The starting design was a 118-residue nanobody modelled against the CASTOR ACT domain-containing protein of Mycolicibacterium smegmatis.

Target sequence: MACVQRHLVLLSGVFRIDHVSDETAVGGDDWVAQVRAPEGLTVIRKADSDERWVGLYGDDAHDLDVTGMLAALLGPLADADISVFVDSTFHSDLVLVPEAQKATAVSVLEAAGHTVREADQSGDRANARIDGI

Starting nanobody: QVQLQESGGGLVQAGGSLRLSCAASAADFERYIMGWYRQAPGKERAAAAAAFPKGKTYAADSVKGRFTISRDNAKNTVYLQMNSLKPEDTAVYYCAAIDPRDGGKKYWGQGTQVTVSS

Folding the sequences together gives this model.
């Protein structure tokens, strides 16, 4: 019953998740995240494809050794049967959910005691990755 | 389509206990996420506790260890046991039902007043 309250930003736009066997095919700025796995490269990109995901990003940084931060998000989502794809960062967590489950995911996280705000384009640190790095 | 009726609020001394009840009129009550929210004077409504369909429960840090949510699916009822009450727990308490199969749509009760005196 212990619960760590998180403050989340619902990122603008939609994402796709791809498997790429030839890593040289990924462009320089054509990705949000990459993970090299034994099967090849997993890539998260901004997208407008049919397989669309929305992103939730923790707006409160945490140290790498703090326990329960991600579990606090994933527990309620799993209990509500919401699909997730996770890519934690040095400071926080990126949680992707299917676009079709976006409204449900937000309601579920709020019911579990978290806050969710929508990103705006200007000044929002979570969205700056698309343009400013 | 979902109607919720809270009961059990009232005046209680600090350190005391109350049990809130919420009767739901809903087909397939088992599928709903049931929750208690509270709104103190001058504050925004905030989640206090939730009971998920698969049996997991969640509580806000401010009430953890003192408040316990439970549900009885046979009676279409959710409860909030409030122990060790403090004056800062004074608020209107609202029952909510969230339909995860209908875009997370929320239904609200009318609220019940809890007043904790020192």
């Amino acid at each position: 019953m212990a619960c760590v309250q998180r403050h989340l930003v619902l990122l603008s736009g939609v994402f796709r998740i791809d498997h790429v066997s030839d890593e040289t095919a990924v462009g320089g700025d054509d990705w949000v995240a990459q993970v090299r796995a034994p099967e090849g490269l997993t890539v998260i990109r901004k997208a407008d494809s049919d397989e669309r995901w929305v992103g939730l990003y923790g707006d409160d940084a945490h140290d790498l050794d703090v326990t329960g931060m991600l579990a606090a998000l994933l527990g309620p989502l799993a209990d509500a049967d919401i699909s997730v794809f996770v890519d934690s960062t040095f400071h926080s967590d990126l949680v992707l959910v299917p676009e079709a489950q976006k409204a449900t995911a937000v309601s579920v996280l709020e019911a579990a005691g978290h806050t969710v705000r929508e990103a705006d384009q200007s000044g929002d640190r979570a969205n700056a990755r698309i343009d400013g790095i | 389509q979902v109607q919720l009726q809270e009961s059990g609020g009232g005046l209680v001394q600090a350190g005391g206990s109350l049990r809130l009840s919420c009767a739901a009129s809903a087909a397939d009550f088992e599928r709903y996420i049931m929750g208690w929210y509270r709104q103190a004077p001058g504050k925004e409504r905030a989640a206090a506790a939730a009971a998920f369909p698969k049996g997991k429960t969640y509580a806000a840090d401010s009430v953890k260890g003192r408040f316990t949510i439970s549900r009885d699916n046979a009676k279409n009822t959710v409860y909030l046991q409030m122990n060790s009450l403090k004056p800062e727990d004074t608020a209107v308490y609202y029952c909510a039902a969230i339909d995860p199969r209908d875009g997370g749509k929320k239904y609200w009760g009318q609220g019940t007043q809890v007043t904790v005196s020192s």

Numbering runs sequentially along each chain, not by an antibody scheme. All structures and binding effects were computed, and only experiments could confirm them.

The nanobody sat on a mostly helical, alanine-rich surface. In its CDR2 loop, Ala50 lay against target Ala111, Phe52 against target Pro76, Asp79 and Val108, and Tyr58 against target Pro76 and Ala112. Binder Lys54 and Lys56 touched target Asp79, and Lys54 formed a salt bridge with target Asp81. In CDR3, the Gly104 backbone hydrogen-bonded to target Thr104 and Ser107, while Lys106 met target Ser107 and Glu110. Framework Lys64 touched target Ala2. This design was the first reference, the running best against which each candidate was compared.

## Candidate 1: R31D+D102G+G103D

Binder Arg31 and Asp102 had no lasting contacts, and Gly103 grazed target Ala103 and Thr104. The variant was predicted to be a stronger binder and became the reference. The Gly102 backbone now hydrogen-bonded to target Thr104, and binder Pro100 reached target Ala80, while neither new aspartate made much contact. Moving the glycine may have let CDR3 settle closer.

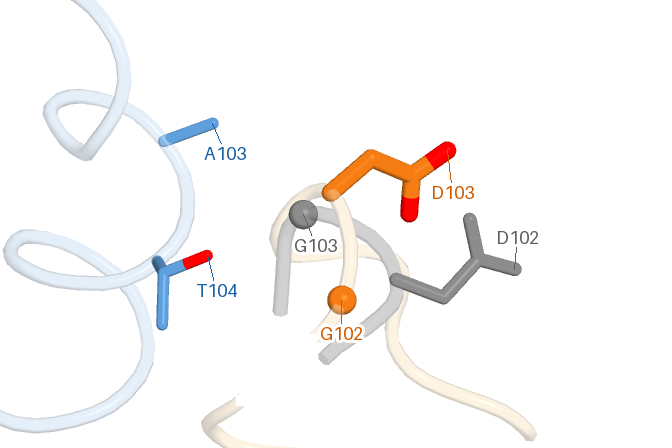
G103D and D102G beside target Ala103 and Thr104, with old side chains gray, new ones orange and target residues blue. In every panel, a dashed line is a polar contact in that particular model; some don't hold up in repeat predictions, and the text doesn't count them.

## Candidate 2: A50F+K56F

Binder Ala50 rested on target Ala111, and Lys56 now only brushed target Asp79. The prediction was that A50F+K56F strengthened binding, so both were carried forward. Phe50 stayed on Ala111, while Phe56 covered target Pro76, Asp79 and Ala112 and made a backbone hydrogen bond to Asp79. Binder Phe52 gained target Ala111 and Ala112, although Tyr58 left target Pro76. Aromatic rings plausibly buried these small nonpolar residues more fully.

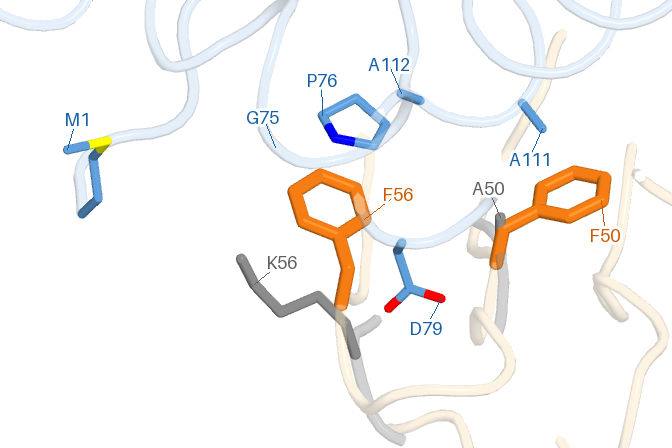
K56F and A50F with target Pro76, Asp79, Ala111 and Ala112.

## Candidate 3: F50N+F56Y+P100L

Binder Phe50 touched target Ala111, Phe56 covered target Pro76, Asp79 and Ala112, and Pro100 met target Ala80. The computed effect on binding was positive, and this candidate became the reference. Asn50 added a hydrogen bond to the Ala111 backbone, Tyr56 exchanged target Ala112 for Gly75, and Leu100 remained on Ala80. Binder Ile33 gained target Ala111 and binder Asp103 gained target Ala103, while CDR3 lost its hydrogen bonds to target Thr104. The new bond and packing may together have outweighed that loss.

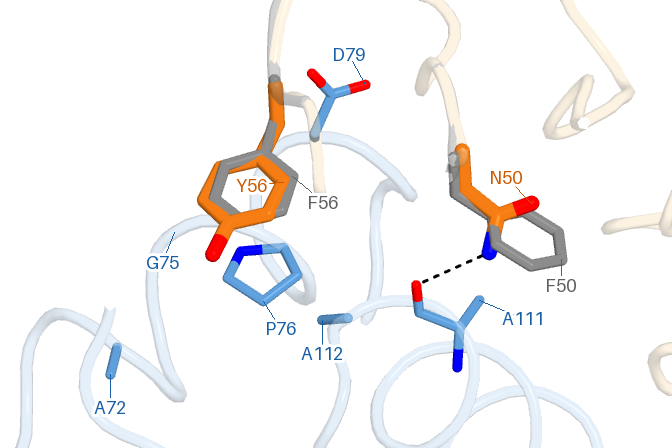
F56Y and F50N with target Gly75, Pro76, Asp79, Ala111 and Ala112.

## Candidate 4: I33H+N50D+Y58K

Binder Ile33 lay on target Val108 and Ala111, Asn50 bonded to the Ala111 backbone, and Tyr58 covered target Ala112 and Gly113. The resulting nanobody was modelled as a far looser binder than the reference and was set aside. It could not be placed reliably, so its contacts were unknown. Charges probably suited this nonpolar patch poorly, and aspartate lacks the hydrogen-bond donor of asparagine's side chain.

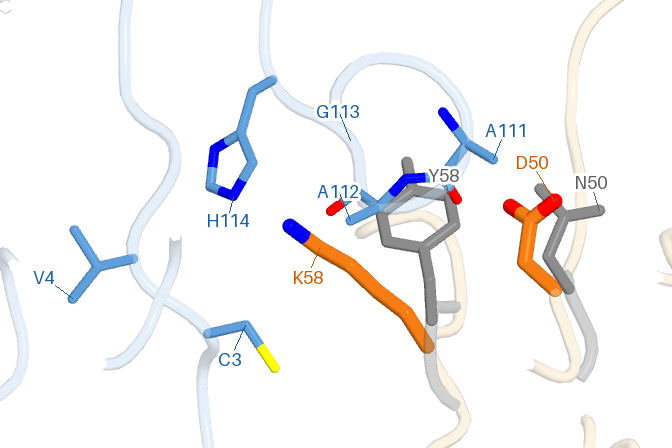
Y58K and N50D laid onto the earlier design's pose, near target Ala111, Ala112 and Gly113.

## Candidate 5: F52Y+Y58R+D103Q

Binder Phe52 spanned target Pro76, Asp79, Val108, Ala111 and Ala112. Tyr58 covered target Ala112 and Gly113, and Asp103 met target Ala103. The variant was predicted to be about as effective a binder, and the reference stayed. Tyr52 kept most of the ring's packing and hydrogen-bonded to the target backbone at Val108 and Ala112, as Arg58 did at target Val4 and Ala112. Gln103 made only faint contact. The added bonds may merely have repaid the cost of taking polar groups out of water.

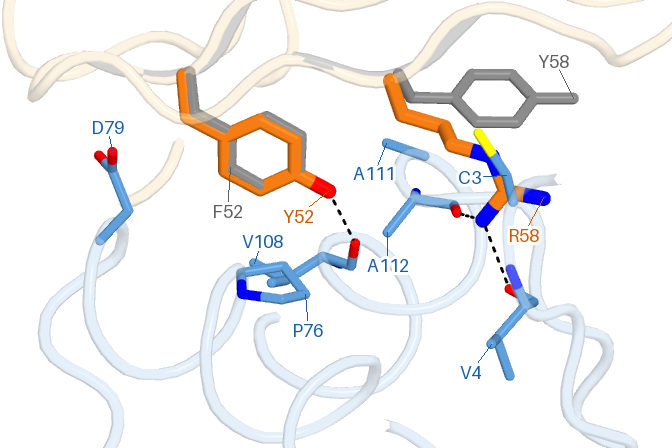
F52Y and Y58R with target Val4, Pro76, Val108 and Ala112.

## Candidate 6: K54I+Y58H+L100N

Binder Lys54 touched target Asp79 and paired with Asp81, Tyr58 covered target Ala112 and Gly113, and Leu100 met target Ala80. The substitutions were expected to weaken binding and were not kept. Ile54 held Asp79 without the salt bridge, His58 kept the tyrosine's partners, and Asn100 hydrogen-bonded to the Ala80 backbone. Losing the charge pair and making position 100 polar were both plausible costs.

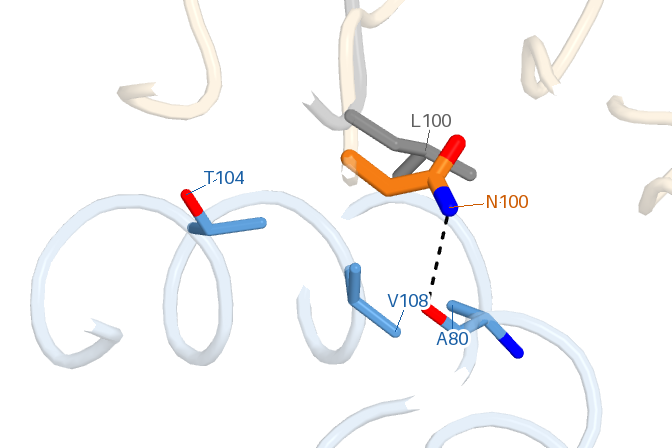
L100N with target Ala80, Thr104 and Val108.

## Candidate 7: P53T+I98N+D103L

Binder Pro53 grazed target Asp79, Ile98 grazed target Ser107 and Ala111, and Asp103 rested on target Ala103. The modelled effect on binding was negative, leaving the reference unchanged. Thr53 hydrogen-bonded to Asp79 and Asn98 to Ser107, but Leu103 made little contact and binder Phe52 lost target Val108. The polar gains apparently did not make up for the loosened packing.

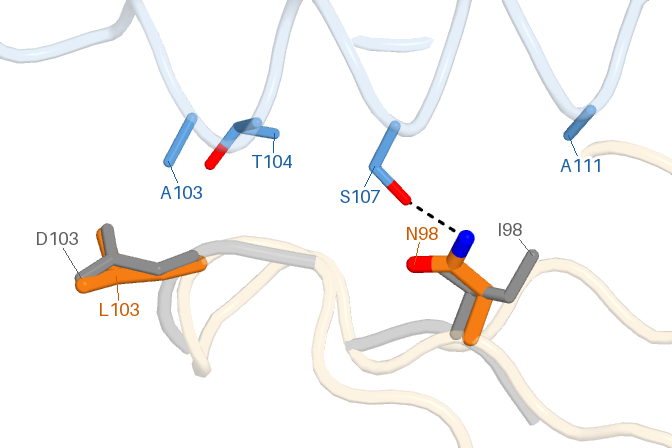
D103L and I98N with target Ala103, Thr104, Ser107 and Ala111.

## Candidate 8: F52N+G55V+L100M

Binder Phe52 reached from target Pro76 across to Ala112, the Gly55 backbone bonded to target Asp79, and Leu100 met target Ala80. The result was a far looser binder by prediction and was dropped. Met100 retained Ala80, but Asn52 contacted only Asp79. The backbone bonds from binder positions 54 to 56 disappeared, along with the Lys54 salt bridge. Removing the ring probably uncovered the nonpolar patch, and branched valine may have distorted the turn.

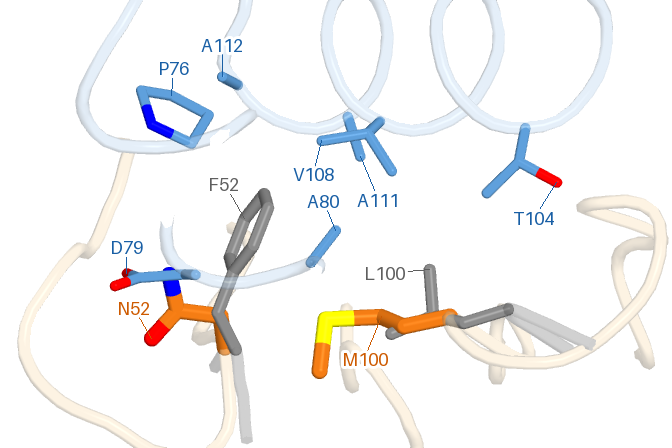
F52N and L100M with target Pro76, Asp79, Ala80 and Val108.

## Candidate 9: F52L+L100A

Binder Phe52 again started on target Pro76, Asp79, Val108, Ala111 and Ala112, with Leu100 on target Ala80. This variant was computed to be a weaker binder and was not adopted. Leu52 reached only Pro76 and Asp79, and Ala100 scarcely met the target. Hydrophobic character alone seemed insufficient when the side chains were too small to cover the surface.

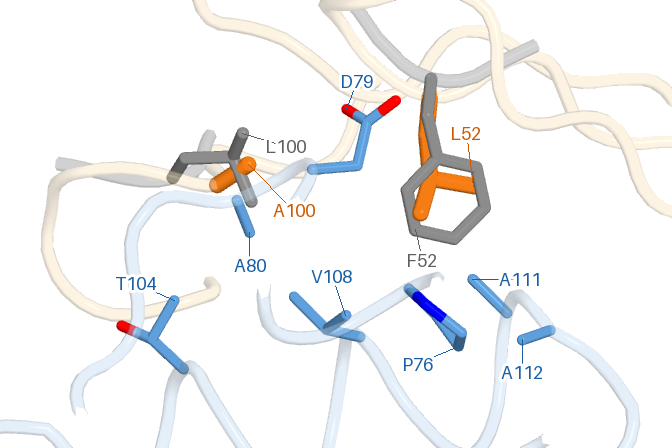
F52L and L100A with target Pro76, Asp79, Ala80, Val108 and Ala111.

## Candidate 10: G55A+G104R

Binder Gly55 bonded through its backbone to target Asp79, and Gly104 skimmed target Thor104 and Ser107. The estimate was that G55A+G104R weakened binding, so the reference stood. Ala55 preserved the bond, and Arg104 lay against target Ala103 and Thr104, while binder Asp103 lost its packing. The contacts did not clearly explain the result; either glycine may have allowed a backbone shape that other residues resist.

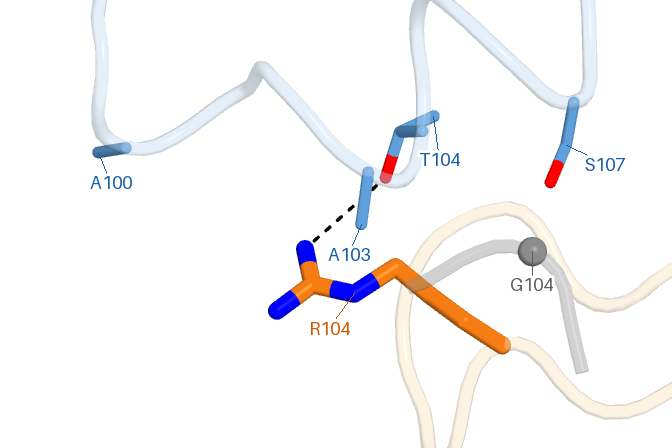
G104R with target Ala100, Ala103, Thr104 and Ser107.

## Candidate 11: P53A+G55R+G104L

Binder Pro53 brushed target Asp79, Gly55 bonded to it, and Gly104 lightly touched target Thor104 and Ser107. The predicted effect on binding was negative, and nothing was carried forward. Ala53 and Arg55 made backbone bonds to Asp79, and Leu104 rested on target Ala103 and Thr104. Binder Leu100 moved from target Ala80 to Val108, and binder Asp103 lost its packing. Replacing proline and glycines may have disturbed the loops' preferred shapes.

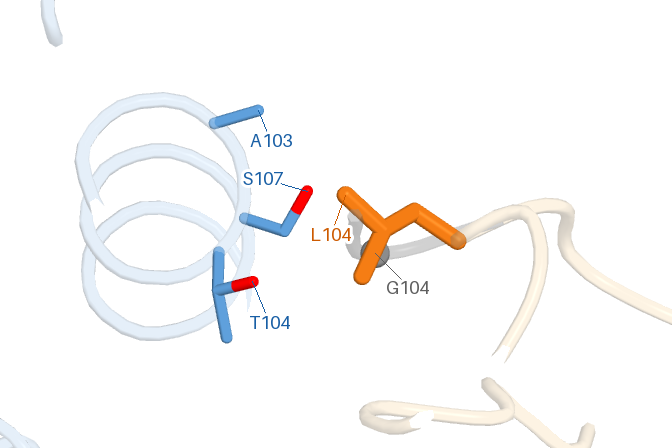
G104L with target Ala103, Thr104 and Ser107.

## Candidate 12: I33V+P53G+K54N

Binder Ile33 touched target Val108 and Ala111, Pro53 grazed target Asp79, and Lys54 engaged target Asp79 and Asp81. The nanobody came out as a far looser binder in the model and was discarded. No dependable placement emerged from which to read contacts. A shorter hydrophobic side chain, a floppier CDR2 and the missing positive charge could each have contributed.

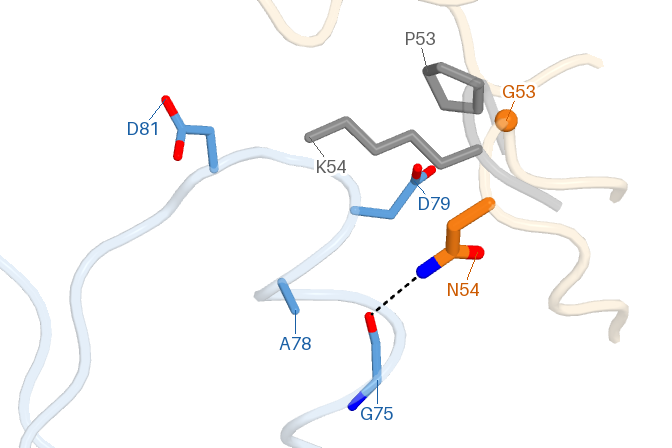
K54N and P53G with target Gly75, Ala78, Asp79 and Asp81.

## Candidate 13: I33W+P53R+G104E

Binder Ile33 sat on target Val108 and Ala111, Pro53 skimmed target Asp79, and Gly104 skimmed target Thor104 and Ser107. The variant was predicted to be a much weaker binder and was not kept. Trp33 retained the isoleucine's partners, Arg53 formed salt bridges with target Asp79 and Asp81, and Glu104 hardly touched the target. Binder Phe52 lost target Val108, and binder Leu100 left target Ala80. The added bulk may have disrupted neighbouring packing.

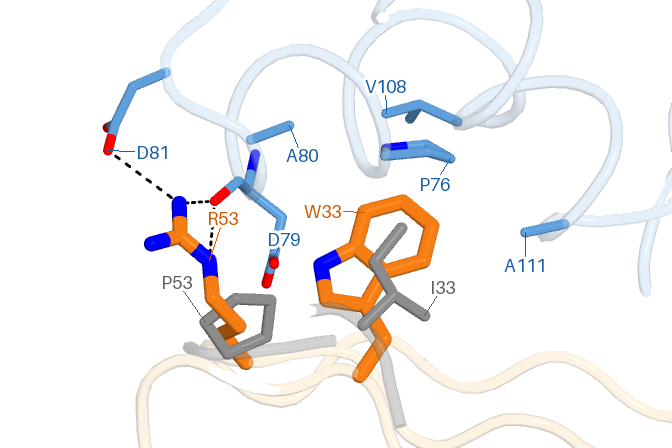
I33W and P53R with target Asp79, Asp81, Val108 and Ala111.

## Candidate 14: P53R+L100P

Binder Pro53 made faint contact with target Asp79, and Leu100 lay on target Ala80. The pair was expected to weaken binding, and the reference was retained. Arg53 again paired with target Asp79 and Asp81, while Pro100 kept Ala80 and made a backbone bond to target Thor104. However, binder Ile33 came off target Val108 and Ala111. The extra salt bridges seemingly could not offset lost nonpolar burial or altered loop shape.

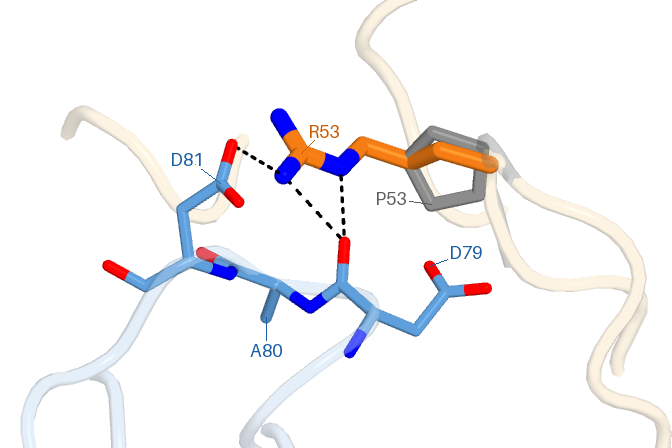
P53R with target Asp79, Ala80 and Asp81.

## Candidate 15: Y58S+D103F+G104T

Binder Tyr58 covered target Ala112 and Gly113, Asp103 met target Ala103, and Gly104 brushed target Thor104 and Ser107. The computed effect on binding was negative, so the candidate was set aside. Ser58 kept Ala112 and bonded to the target Ala111 backbone but lost Gly113. Thr104 touched target Ala103 and Ser107, whereas Phe103 found no stable partner. Giving up an engaged ring and adding an idle one was probably a poor exchange.

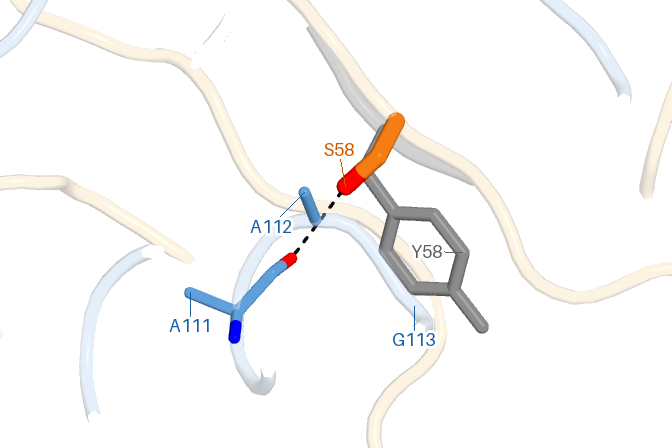
Y58S with target Ala111, Ala112 and Gly113.

## Candidate 16: Y58D+L100D+G104S

Binder Tyr58 lay over target Ala112 and Gly113, Leu100 over target Ala80, and Gly104 near target Thor104 and Ser107. The resulting design was predicted to bind far more loosely and was dropped. The nanobody shifted, with Asp58 against target Cys3, the Asp100 backbone bonded to target Ser107, and Ser104 scarcely engaged. Binder Ile33 and Phe52 lost target Val108, and Asn50 lost its bond to target Ala111. Carboxylates were likely too costly to bury on these nonpolar patches.

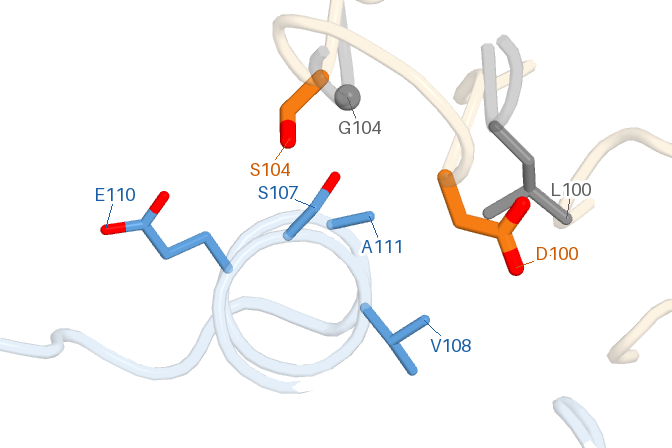
L100D and G104S near target Ser107, Val108, Glu110 and Ala111, with the old binder laid onto the new pose.

## Candidate 17: F52A+Y56W+G104K

Binder Phe52 covered the patch around target Pro76 and Val108, Tyr56 lay on target Gly75, Pro76 and Asp79, and Gly104 grazed target Thor104 and Ser107. The variant was modelled as a much weaker binder and was not adopted. Its position was too uncertain to assign contacts. Loss of the central ring was a likely cause, consistent with the other nonaromatic substitutions at position 52.

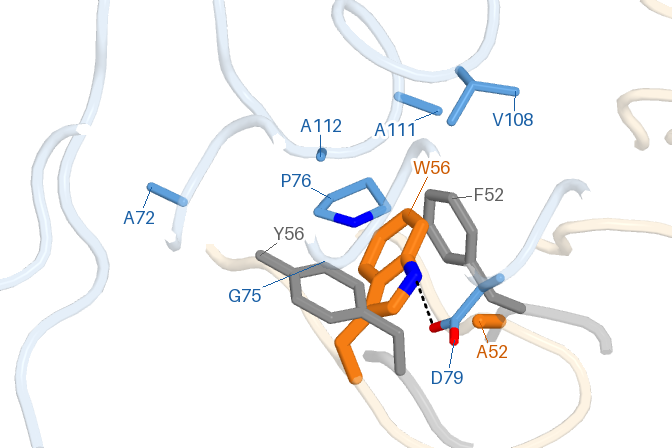
Y56W and F52A with target Gly75, Pro76, Asp79, Val108 and Ala111.

## Final design

Candidate 3 was the best overall, with a confidently modelled interface and far better predicted binding than the start. It carried R31D+A50N+K56Y+P100L+D102G+G103D.

Final sequence: QVQLQESGGGLVQAGGSLRLSCAASAADFEDYIMGWYRQAPGKERAAAANAFPKGYTYAADSVKGRFTISRDNAKNTVYLQMNSLKPEDTAVYYCAAIDLRGDGKKYWGQGTQVTVSS

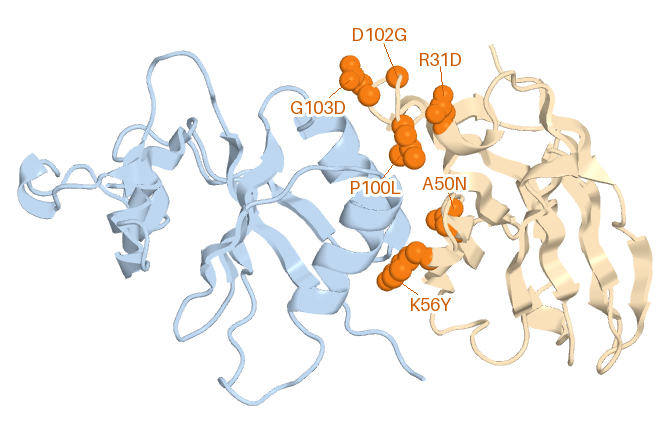
The whole final complex, with the target pale blue, the binder pale orange and side chains that differ from the start as orange spheres.

## What the predictions favored

Substitutions always came in groups, so preferences at individual positions remain inferences. CDR2 carried most of the interface. The predictions favored an aromatic ring at binder position 52, either phenylalanine or apparently tyrosine, spanning target Pro76, Val108 and Ala111. Binder Tyr56 and Tyr58 extended that cover, and Asn50 supplied a neutral hydrogen bond to the target backbone. Medium-sized hydrophobic side chains suited binder position 33, over target Val108 and Ala111, and position 100, over target Ala80.

At the acidic edge, the models favored a positive side chain at binder position 54 facing target Asp81, with the backbone of positions 54 to 56 holding target Asp79. Every candidate that replaced binder Pro53, Gly55 or Gly104 had weaker predicted binding, suggesting that loop shape mattered. The predictions argued against removing the ring at position 52, placing aspartate at binder positions 50, 58 or 100, and trading nonpolar packing for extra hydrogen bonds or salt bridges.